The target is a dodecin domain-containing protein from bacteria.

Target sequence: MSPTSNRSRHLEVVAQSKRGMIDAVRQALLGAHRRLGSLDCCEAELLSQIVRKGRTRSYEITLSVTQRPLRQTHGS

Starting binder, a nanobody numbered sequentially along its chain: QVQLVEYGGGSVQAGGYLRLSCVASGSTSSIYVVGWYRQAPGKERELVASIFSSGYINYADSVKGRFTISRDNAKNTVYLQMNSLKPEDTAVYYCAAVSLSDLSHVYWGQGTQVTVSS

A model of the two together, with the target as the first chain:
Amino acid sequence: MSPTSNRSRHLEVVAQSKRGMIDAVRQALLGAHRRLGSLDCCEAELLSQIVRKGRTRSYEITLSVTQRPLRQTHGS
Amino acid sequence: QVQLVEYGGGSVQAGGYLRLSCVASGSTSSIYVVGWYRQAPGKERELVASIFSSGYINYADSVKGRFTISRDNAKNTVYLQMNSLKPEDTAVYYCAAVSLSDLSHVYWGQGTQVTVSS
Repeated sequence: MSPTSNRSRHLEVVAQSKRGMIDAVRQALLGAHRRLGSLDCCEAELLSQIVRKGRTRSYEITLSVTQRPLRQTHGS
Repeated sequence: QVQLVEYGGGSVQAGGYLRLSCVASGSTSSIYVVGWYRQAPGKERELVASIFSSGYINYADSVKGRFTISRDNAKNTVYLQMNSLKPEDTAVYYCAAVSLSDLSHVYWGQGTQVTVSS
């Protein structure tokens, strides 16, 4: 059985920021980009966001990133 | 890049309403999330509301039920409808965006002043 060679790839990326929630989202997308090489044909969904209110606030984001395959456009 | 410009700030009495607009220009098709921040004098900047390209929306507890974020993709504009305004809402409001086409920084507008008097 072919495990996932012609299916969407899925990964979860966690990132943190002391600057704010939207910067944490940017950091998570950077992590996804480094692992996938490109965010073309990717959709990202917010799975969780956590605000930690210790001595300084920090913001933690978990994204689900799905990369769709492009095989229909290069197989012919 | 992306440029963001805020519109709609001003002065109102408590209980009033305002609608802010964040108009994006440049390479706007890859904007992933837009958020509204505010900063009052002597306070830290705080996220008020955000809207993701998926339509997922978040609000700070302090504004839930009073503020509504929405988006018009045809106009590249994100709105913040602010109802039941309180003096505590007095701040400079900034919009911010993350674009998939350039993840090197968060894009920021210049800010618009909102003043709520009692």

No laboratory measurements stand behind this material; every structure and every binding outcome is a computational prediction.

### Step 1: position 105, CDR3

Does histidine 105 to alanine confer improved predicted recognition of the target? The working design is, for now, the starting binder. Its His105 sits in CDR3 and makes only light contact with the target's Arg26.

Prediction: No; recognition is about unaffected. Ala105 keeps the same light contact with Arg26. The likely reason is that the histidine ring contributes little here, so trimming it costs little. The working design stays as it was.

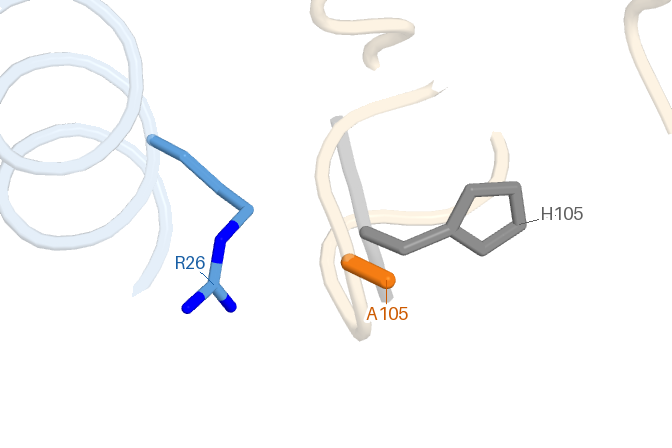
Histidine 105 (gray) to alanine (orange) on the binder, beside the target's Arg26 (blue). Only one of the repeated predictions is pictured each time, with dashes for its possible hydrogen bonds; the text goes by what most predictions agree on, which may be fewer bonds.

### Step 2: position 35, CDR1

Quick question: does glycine 35 to leucine make the binder bind the target better, as predicted? Gly35 has no side chain to offer and just grazes the target's Ile22.

Prediction: No, it binds far worse. The model offers no dependable placement for the variant, so there are no new contacts to read. A plausible cause is size: leucine puts a bulky side chain where glycine has none. The substitution is dropped.

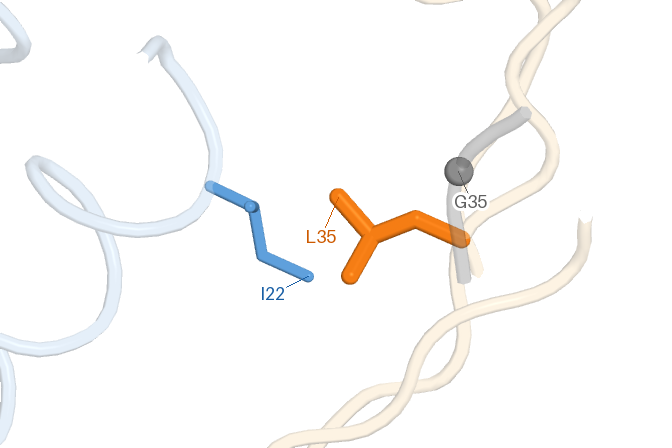
Glycine 35 to leucine on the binder, near the target's Ile22.

### Step 3: position 52, CDR2

Would phenylalanine 52 to leucine be considered an affinity-maturing change by the predictions? In the working design, the Phe52 ring rests against the target's Val25 and Leu46.

Prediction: No, it erodes affinity. Leu52 keeps only slight contact with Ala44 and Leu46 and loses Val25, although the binder's Leu100 picks up the target's Leu39. Leucine is smaller than phenylalanine and probably covers less of this nonpolar surface. Phe52 stays.

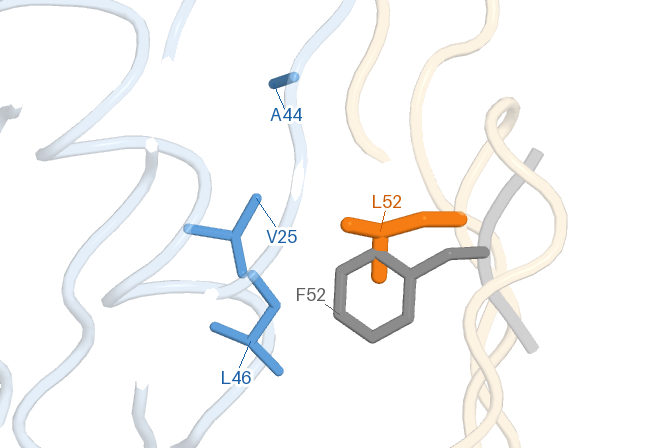
Phenylalanine 52 to leucine on the binder, with the target's Val25, Ala44 and Leu46.

### Step 4: position 32, CDR1

Which better describes the tyrosine 32 to valine variant: a stronger predicted binder than the working design, or a weaker one? Tyr32 lies against the target's Val25, Leu29 and Ala44, and its side chain hydrogen-bonds to the backbone of Ala44.

Prediction: A stronger binder. Val32 touches only Leu29, and the hydrogen bond is gone. The contact list alone does not explain the gain; perhaps a compact, nonpolar side chain simply suits this spot better than a large, polar ring. Val32 joins the working design.

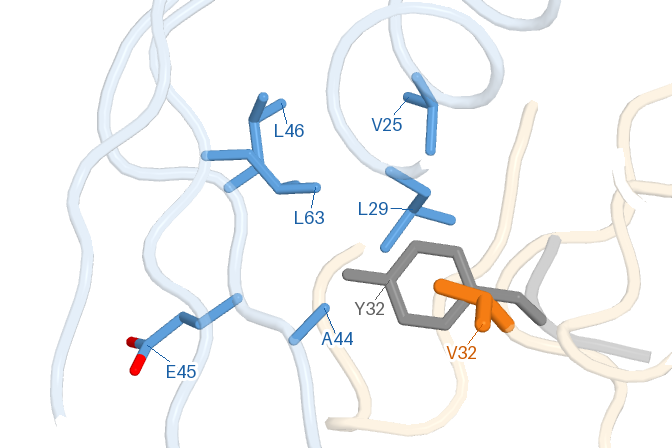
Tyrosine 32 to valine on the binder, with the target's Val25, Leu29, Ala44 and neighboring residues.

### Step 5: position 53, CDR2

Does serine 53 to asparagine confer improved predicted recognition of the target? Ser53 has no lasting contact with the target in the working design.

Prediction: Yes, recognition improves. The Asn53 side chain hydrogen-bonds to the backbone of the target's Cys42 and Ala44 and lies against Glu43. Elsewhere, the binder's Leu47 gains contact with Ile22, while Asn58 gives up a hydrogen bond to Gln49. The likely benefit is that asparagine's longer polar side chain can bond with the strand's backbone. Asn53 is carried forward alongside Val32.

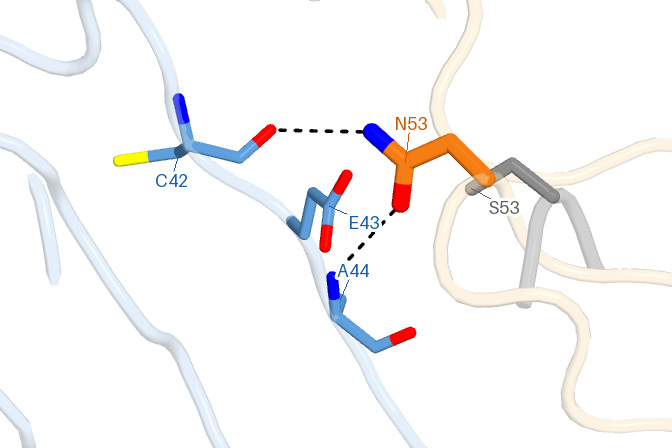
Serine 53 to asparagine on the binder, with the target's Cys42, Glu43 and Ala44.

### Step 6: position 103, CDR3

Quick question: does leucine 103 to tyrosine make the binder bind the target better, as predicted? Leu103 nestles against the target's Leu29 and Leu30, and its backbone hydrogen-bonds to Arg26.

Prediction: No, it binds far worse. Tyr103 still meets Leu29 and Leu30, adds Leu39, and both touches and hydrogen-bonds to His33. However, the backbone bond to Arg26 disappears. So do contacts made by Val32 with Leu29, Phe52 with Met21 and Asn53 with Glu43, while Val98 gains Val25. The larger, polar ring probably disturbs more than its new contacts repay. Leu103 stays.

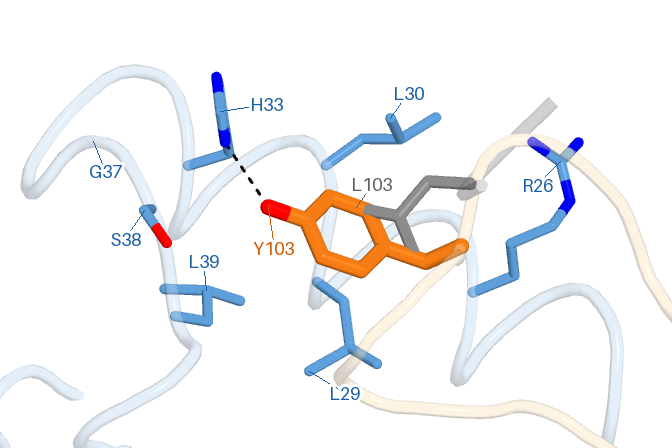
Leucine 103 to tyrosine on the binder, with the target's Arg26, Leu29, Leu30, His33 and Leu39.

### Step 7: position 32, CDR1

Would valine 32 to phenylalanine be considered an affinity-maturing change by the predictions? Val32, introduced in step 4, sits against the target's Leu29.

Prediction: No, it erodes affinity. Phe32 reaches Val25, Leu29 and Ala44, and Asn58 regains its hydrogen bond to Gln49. In exchange, Val33 loses Val25, Phe52 loses Met21 and Asn53 loses Glu43. Since tyrosine also ranks below valine here, an aromatic ring may simply be too large for the site, whatever it touches. Val32 stays.

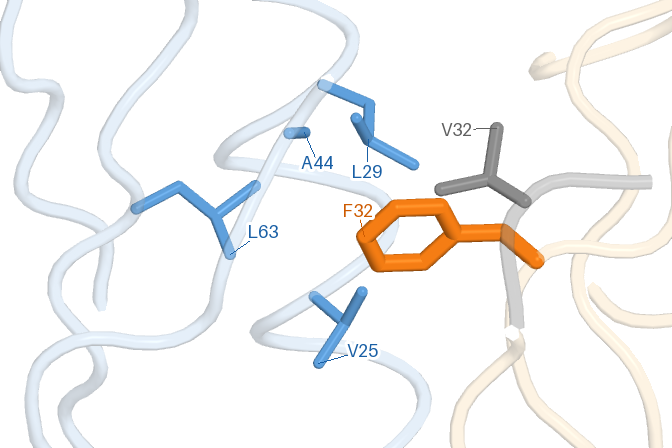
Valine 32 to phenylalanine on the binder, with the target's Val25, Leu29, Ala44 and Leu63.

### Step 8: position 100, CDR3

Which better describes the leucine 100 to threonine variant: a stronger predicted binder than the working design, or a weaker one? Leu100 leans on the target's Leu29 and Leu39.

Prediction: A stronger binder. Thr100 keeps Leu39 but lets go of Leu29. Less contact does not account for a gain, so the reason stays open; a smaller, more polar side chain may be easier to accommodate here. Thr100 enters the working design, joining Val32 and Asn53.

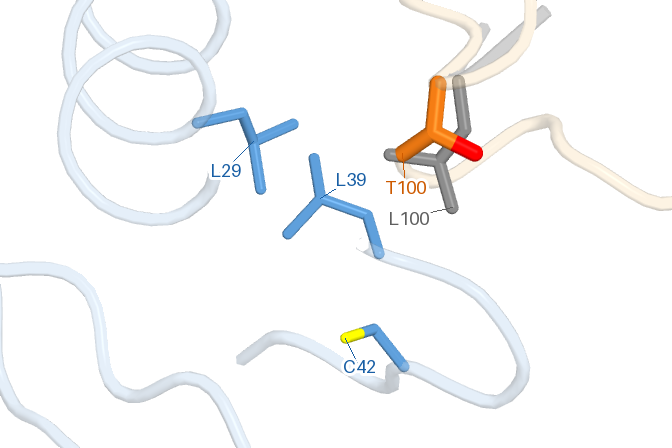
Leucine 100 to threonine on the binder, with the target's Leu29, Leu39 and Cys42.

### Step 9: position 103, CDR3

Does leucine 103 to methionine confer improved predicted recognition of the target? Leu103 still covers the target's Leu29 and Leu30 and holds Arg26 through a backbone hydrogen bond.

Prediction: No; recognition is about unaffected. Met103 keeps all of that and also reaches His33 and Leu39. Methionine is nonpolar like leucine, which probably explains why the exchange is tolerated, yet the added reach brings no predicted benefit. Leu103 stays.

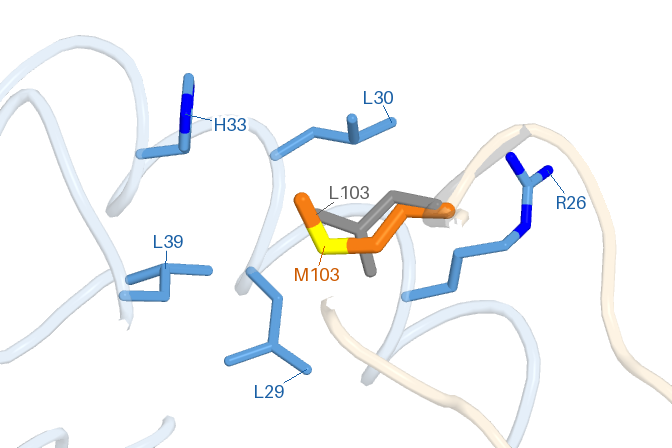
Leucine 103 to methionine on the binder, with the target's Arg26, Leu29, Leu30, His33 and Leu39.

### Step 10: position 53, CDR2

Quick question: does asparagine 53 to methionine make the binder bind the target better, as predicted? The Asn53 side chain hydrogen-bonds to the backbone of the target's Cys42 and Ala44 and rests on Glu43.

Prediction: No, it binds far worse. Met53 has no lasting contact with the target, and Phe52 loses Met21 as well. Methionine's nonpolar side chain cannot replace asparagine's hydrogen bonds, which is the likely reason. Asn53 stays.

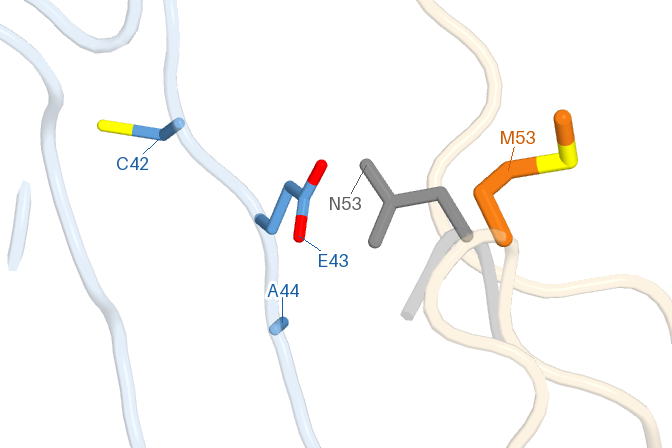
Asparagine 53 to methionine on the binder, with the target's Cys42, Glu43 and Ala44.

### Step 11: position 103, CDR3

Would leucine 103 to tyrosine be considered an affinity-maturing change by the predictions, now that position 100 is threonine? Leu103 contacts the target's Leu29 and Leu30, with its backbone hydrogen-bonded to Arg26.

Prediction: No, it erodes affinity. This time the backbone bond to Arg26 survives. Tyr103 touches Leu30, His33 and Leu39 and hydrogen-bonds to His33, but loses Leu29. Losing the Arg26 bond therefore cannot be the whole story of step 6; a large, polar ring seems a poor match for this mostly nonpolar spot. Leu103 stays.

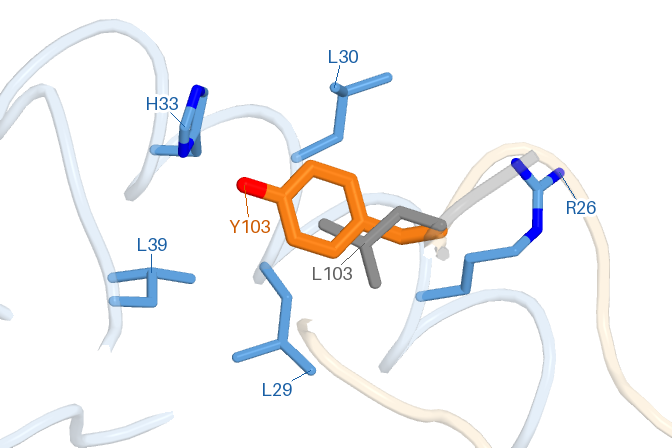
Leucine 103 to tyrosine on the binder carrying Thr100, with the target's Arg26, Leu29, Leu30, His33 and Leu39.

### Step 12: position 98, CDR3

Which better describes the valine 98 to lysine variant: a stronger predicted binder than the working design, or a weaker one? Val98 fits against the target's Ile22 and Arg26.

Prediction: A weaker one, by a large margin. The variant's pose cannot be trusted, so its contacts go unread. Lysine probably suffers from its positive charge, which sits badly with nonpolar Ile22 and repels the like charge of Arg26. Val98 stays.

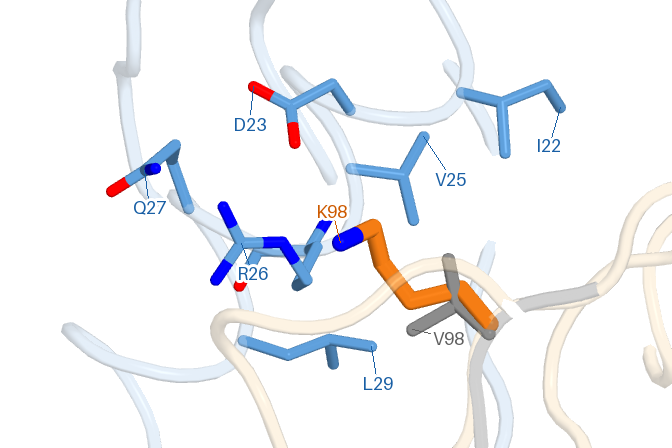
Valine 98 to lysine, with the variant laid onto the earlier design's pose, near the target's Ile22 and Arg26.

### Step 13: position 54, CDR2

Does serine 54 to phenylalanine confer improved predicted recognition of the target? The Ser54 side chain hydrogen-bonds to the backbone of the target's Ala44.

Prediction: No, recognition worsens greatly. Phe54 lies against Glu43 instead, and the bond to Ala44 is lost. Asn58 gains a hydrogen bond to Gln49, while Phe52 loses Met21. The likely problem is a large, nonpolar ring replacing a small side chain that can hydrogen-bond. Ser54 stays.

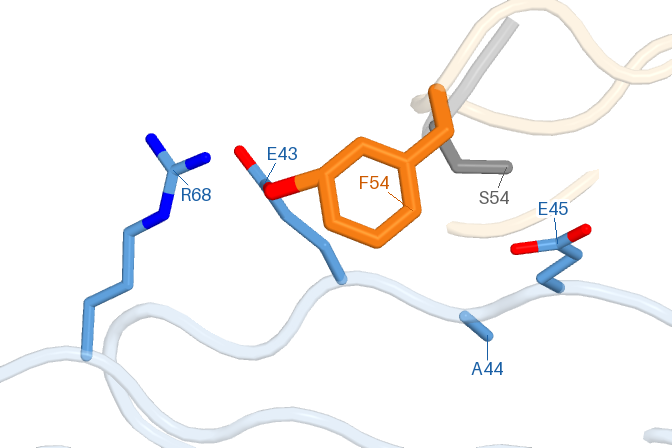
Serine 54 to phenylalanine on the binder, with the target's Glu43, Ala44, Glu45 and Arg68.

### Step 14: position 104, CDR3

Quick question: does serine 104 to asparagine make the binder bind the target better, as predicted? Ser104 has only a faint contact with the target's Arg26.

Prediction: No, binding stays about the same. Asn104 has the same faint contact, so one small polar side chain seems to serve as well as another. Ser104 stays.

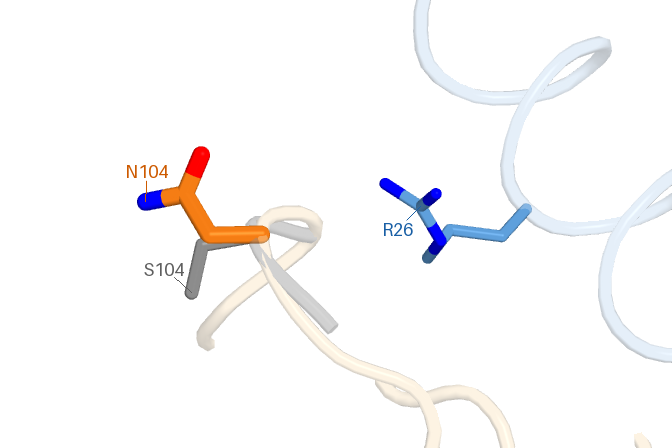
Serine 104 to asparagine on the binder, beside the target's Arg26.

### Step 15: position 56, CDR2

Would tyrosine 56 to threonine be considered an affinity-maturing change by the predictions? Tyr56 rests on the target's Glu45 and Leu46.

Prediction: No, affinity stays about flat. Thr56 keeps Glu45 and loses Leu46. The ring's contact with Leu46 apparently adds little. Tyr56 stays.

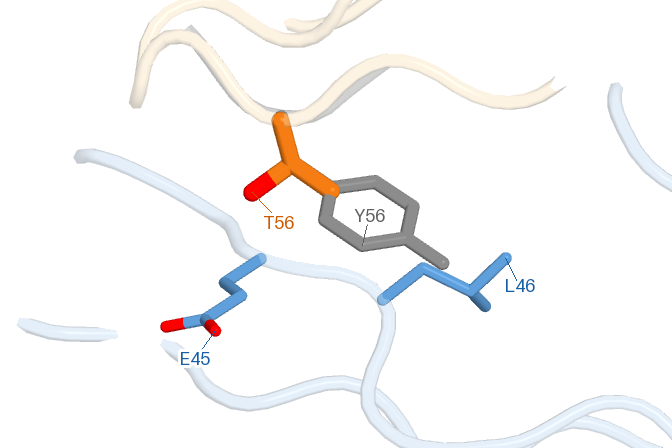
Tyrosine 56 to threonine on the binder, with the target's Glu45 and Leu46.

### Step 16: position 104, CDR3

Which better describes the serine 104 to glutamate variant: a stronger predicted binder than the working design, or a weaker one? Ser104 lightly brushes the target's Arg26.

Prediction: Neither; it binds about equally well. Glu104 brushes Arg26 no more firmly. Opposite charges attract, but with so slight a contact the pairing probably counts for little. Ser104 stays.

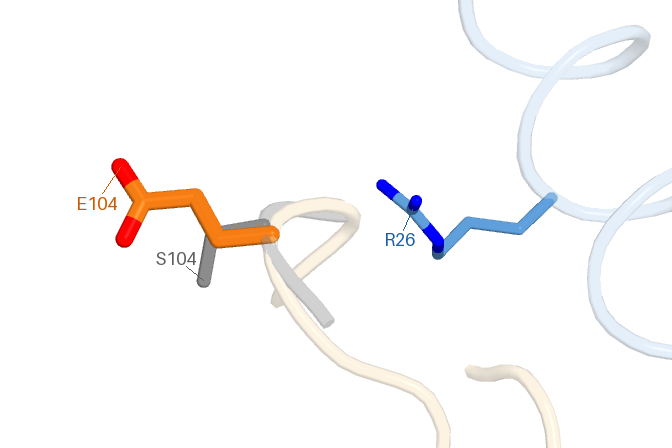
Serine 104 to glutamate on the binder, beside the target's Arg26.

### Step 17: position 58, CDR2

Does asparagine 58 to serine confer improved predicted recognition of the target? Asn58 makes marginal contact with the target's Met21 and Gln49.

Prediction: No; recognition is about unaffected. Ser58 still skims Met21 but no longer reaches Gln49. So little contact was there to begin with that the smaller side chain probably gives up nothing important. Asn58 stays.

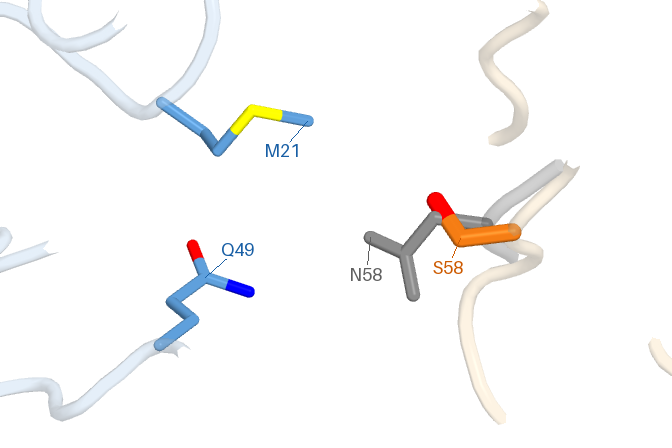
Asparagine 58 to serine on the binder, with the target's Met21 and Gln49.

### Step 18: position 58, CDR2

Quick question: does asparagine 58 to leucine make the binder bind the target better, as predicted? Asn58 only skims the target's Met21 and Gln49.

Prediction: No, binding stays about the same. Leu58 skims both and adds a slight touch on Leu46. Nonpolar or polar, the side chain here seems too lightly engaged to matter much. Asn58 stays.

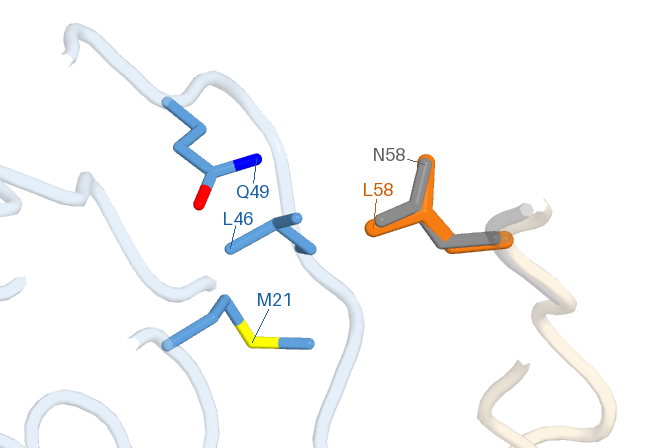
Asparagine 58 to leucine on the binder, with the target's Met21, Leu46 and Gln49.

### Step 19: position 56, CDR2

Would tyrosine 56 to asparagine be considered an affinity-maturing change by the predictions? Tyr56 sits against the target's Glu45 and Leu46.

Prediction: No, affinity stays about flat. Asn56 keeps Glu45, and its side chain hydrogen-bonds to the backbone of Leu46, while Phe52 loses Met21. The new bond may be offset by what is lost. Tyr56 stays.

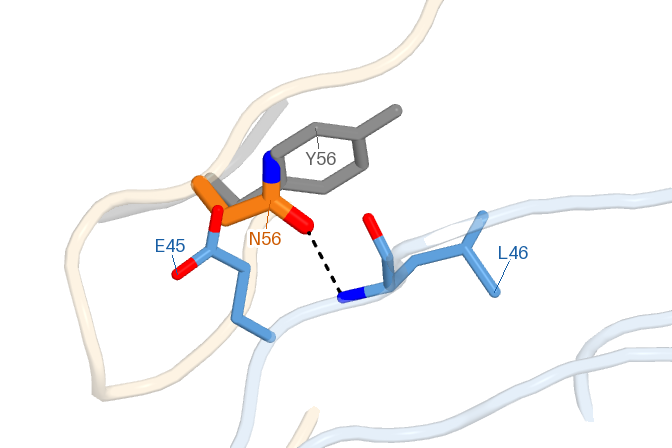
Tyrosine 56 to asparagine on the binder, with the target's Glu45 and Leu46.

### Where the working design ends up

The best design carries tyrosine 32 to valine, serine 53 to asparagine and leucine 100 to threonine. It is predicted to bind far better than the starting binder.

Final binder sequence: QVQLVEYGGGSVQAGGYLRLSCVASGSTSSIVVVGWYRQAPGKERELVASIFNSGYINYADSVKGRFTISRDNAKNTVYLQMNSLKPEDTAVYYCAAVSTSDLSHVYWGQGTQVTVSS

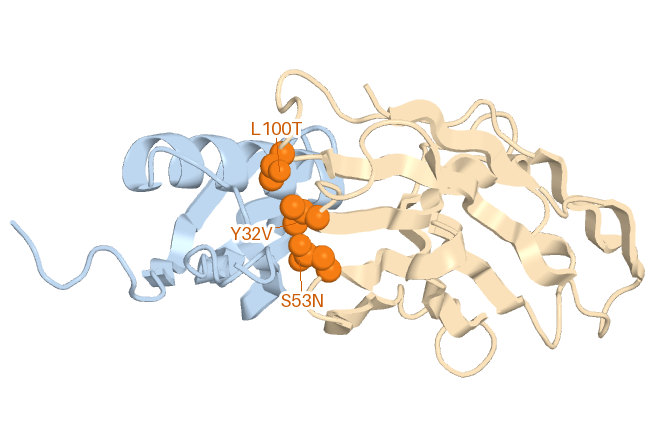
The whole final complex, with the target in pale blue, the binder in pale orange and the substituted side chains as orange spheres.

### What this target wants from a binder

The predictions favor a nonpolar core facing the target's Met21, Ile22, Val25, Leu29, Leu30 and Leu46. Phe52 is best kept as a large aromatic, since leucine falls short. Val98 should not become lysine. Position 103 accepts leucine or methionine but not tyrosine, even when tyrosine gains contacts. Val33, Tyr37, Leu47 and Val106 also line this surface, though no substitution tests them.

Beside that core, the target's strand at Cys42 to Ala44 favors small or medium polar side chains that hydrogen-bond to its backbone: asparagine at 53 and serine at 54. Methionine at 53 and phenylalanine at 54 are predicted to be costly.

Size needs care too. Position 32 favors valine over both aromatics tried, and position 35 favors glycine over leucine. Threonine is preferred to leucine at 100, for reasons the contacts leave unclear.

Positions 56, 58, 104 and 105 tolerate the changes tried, so they offer freedom more than predicted gain. The broader lesson is that more contacts do not guarantee a better prediction: what matters is whether a side chain's size, polarity and charge suit its place.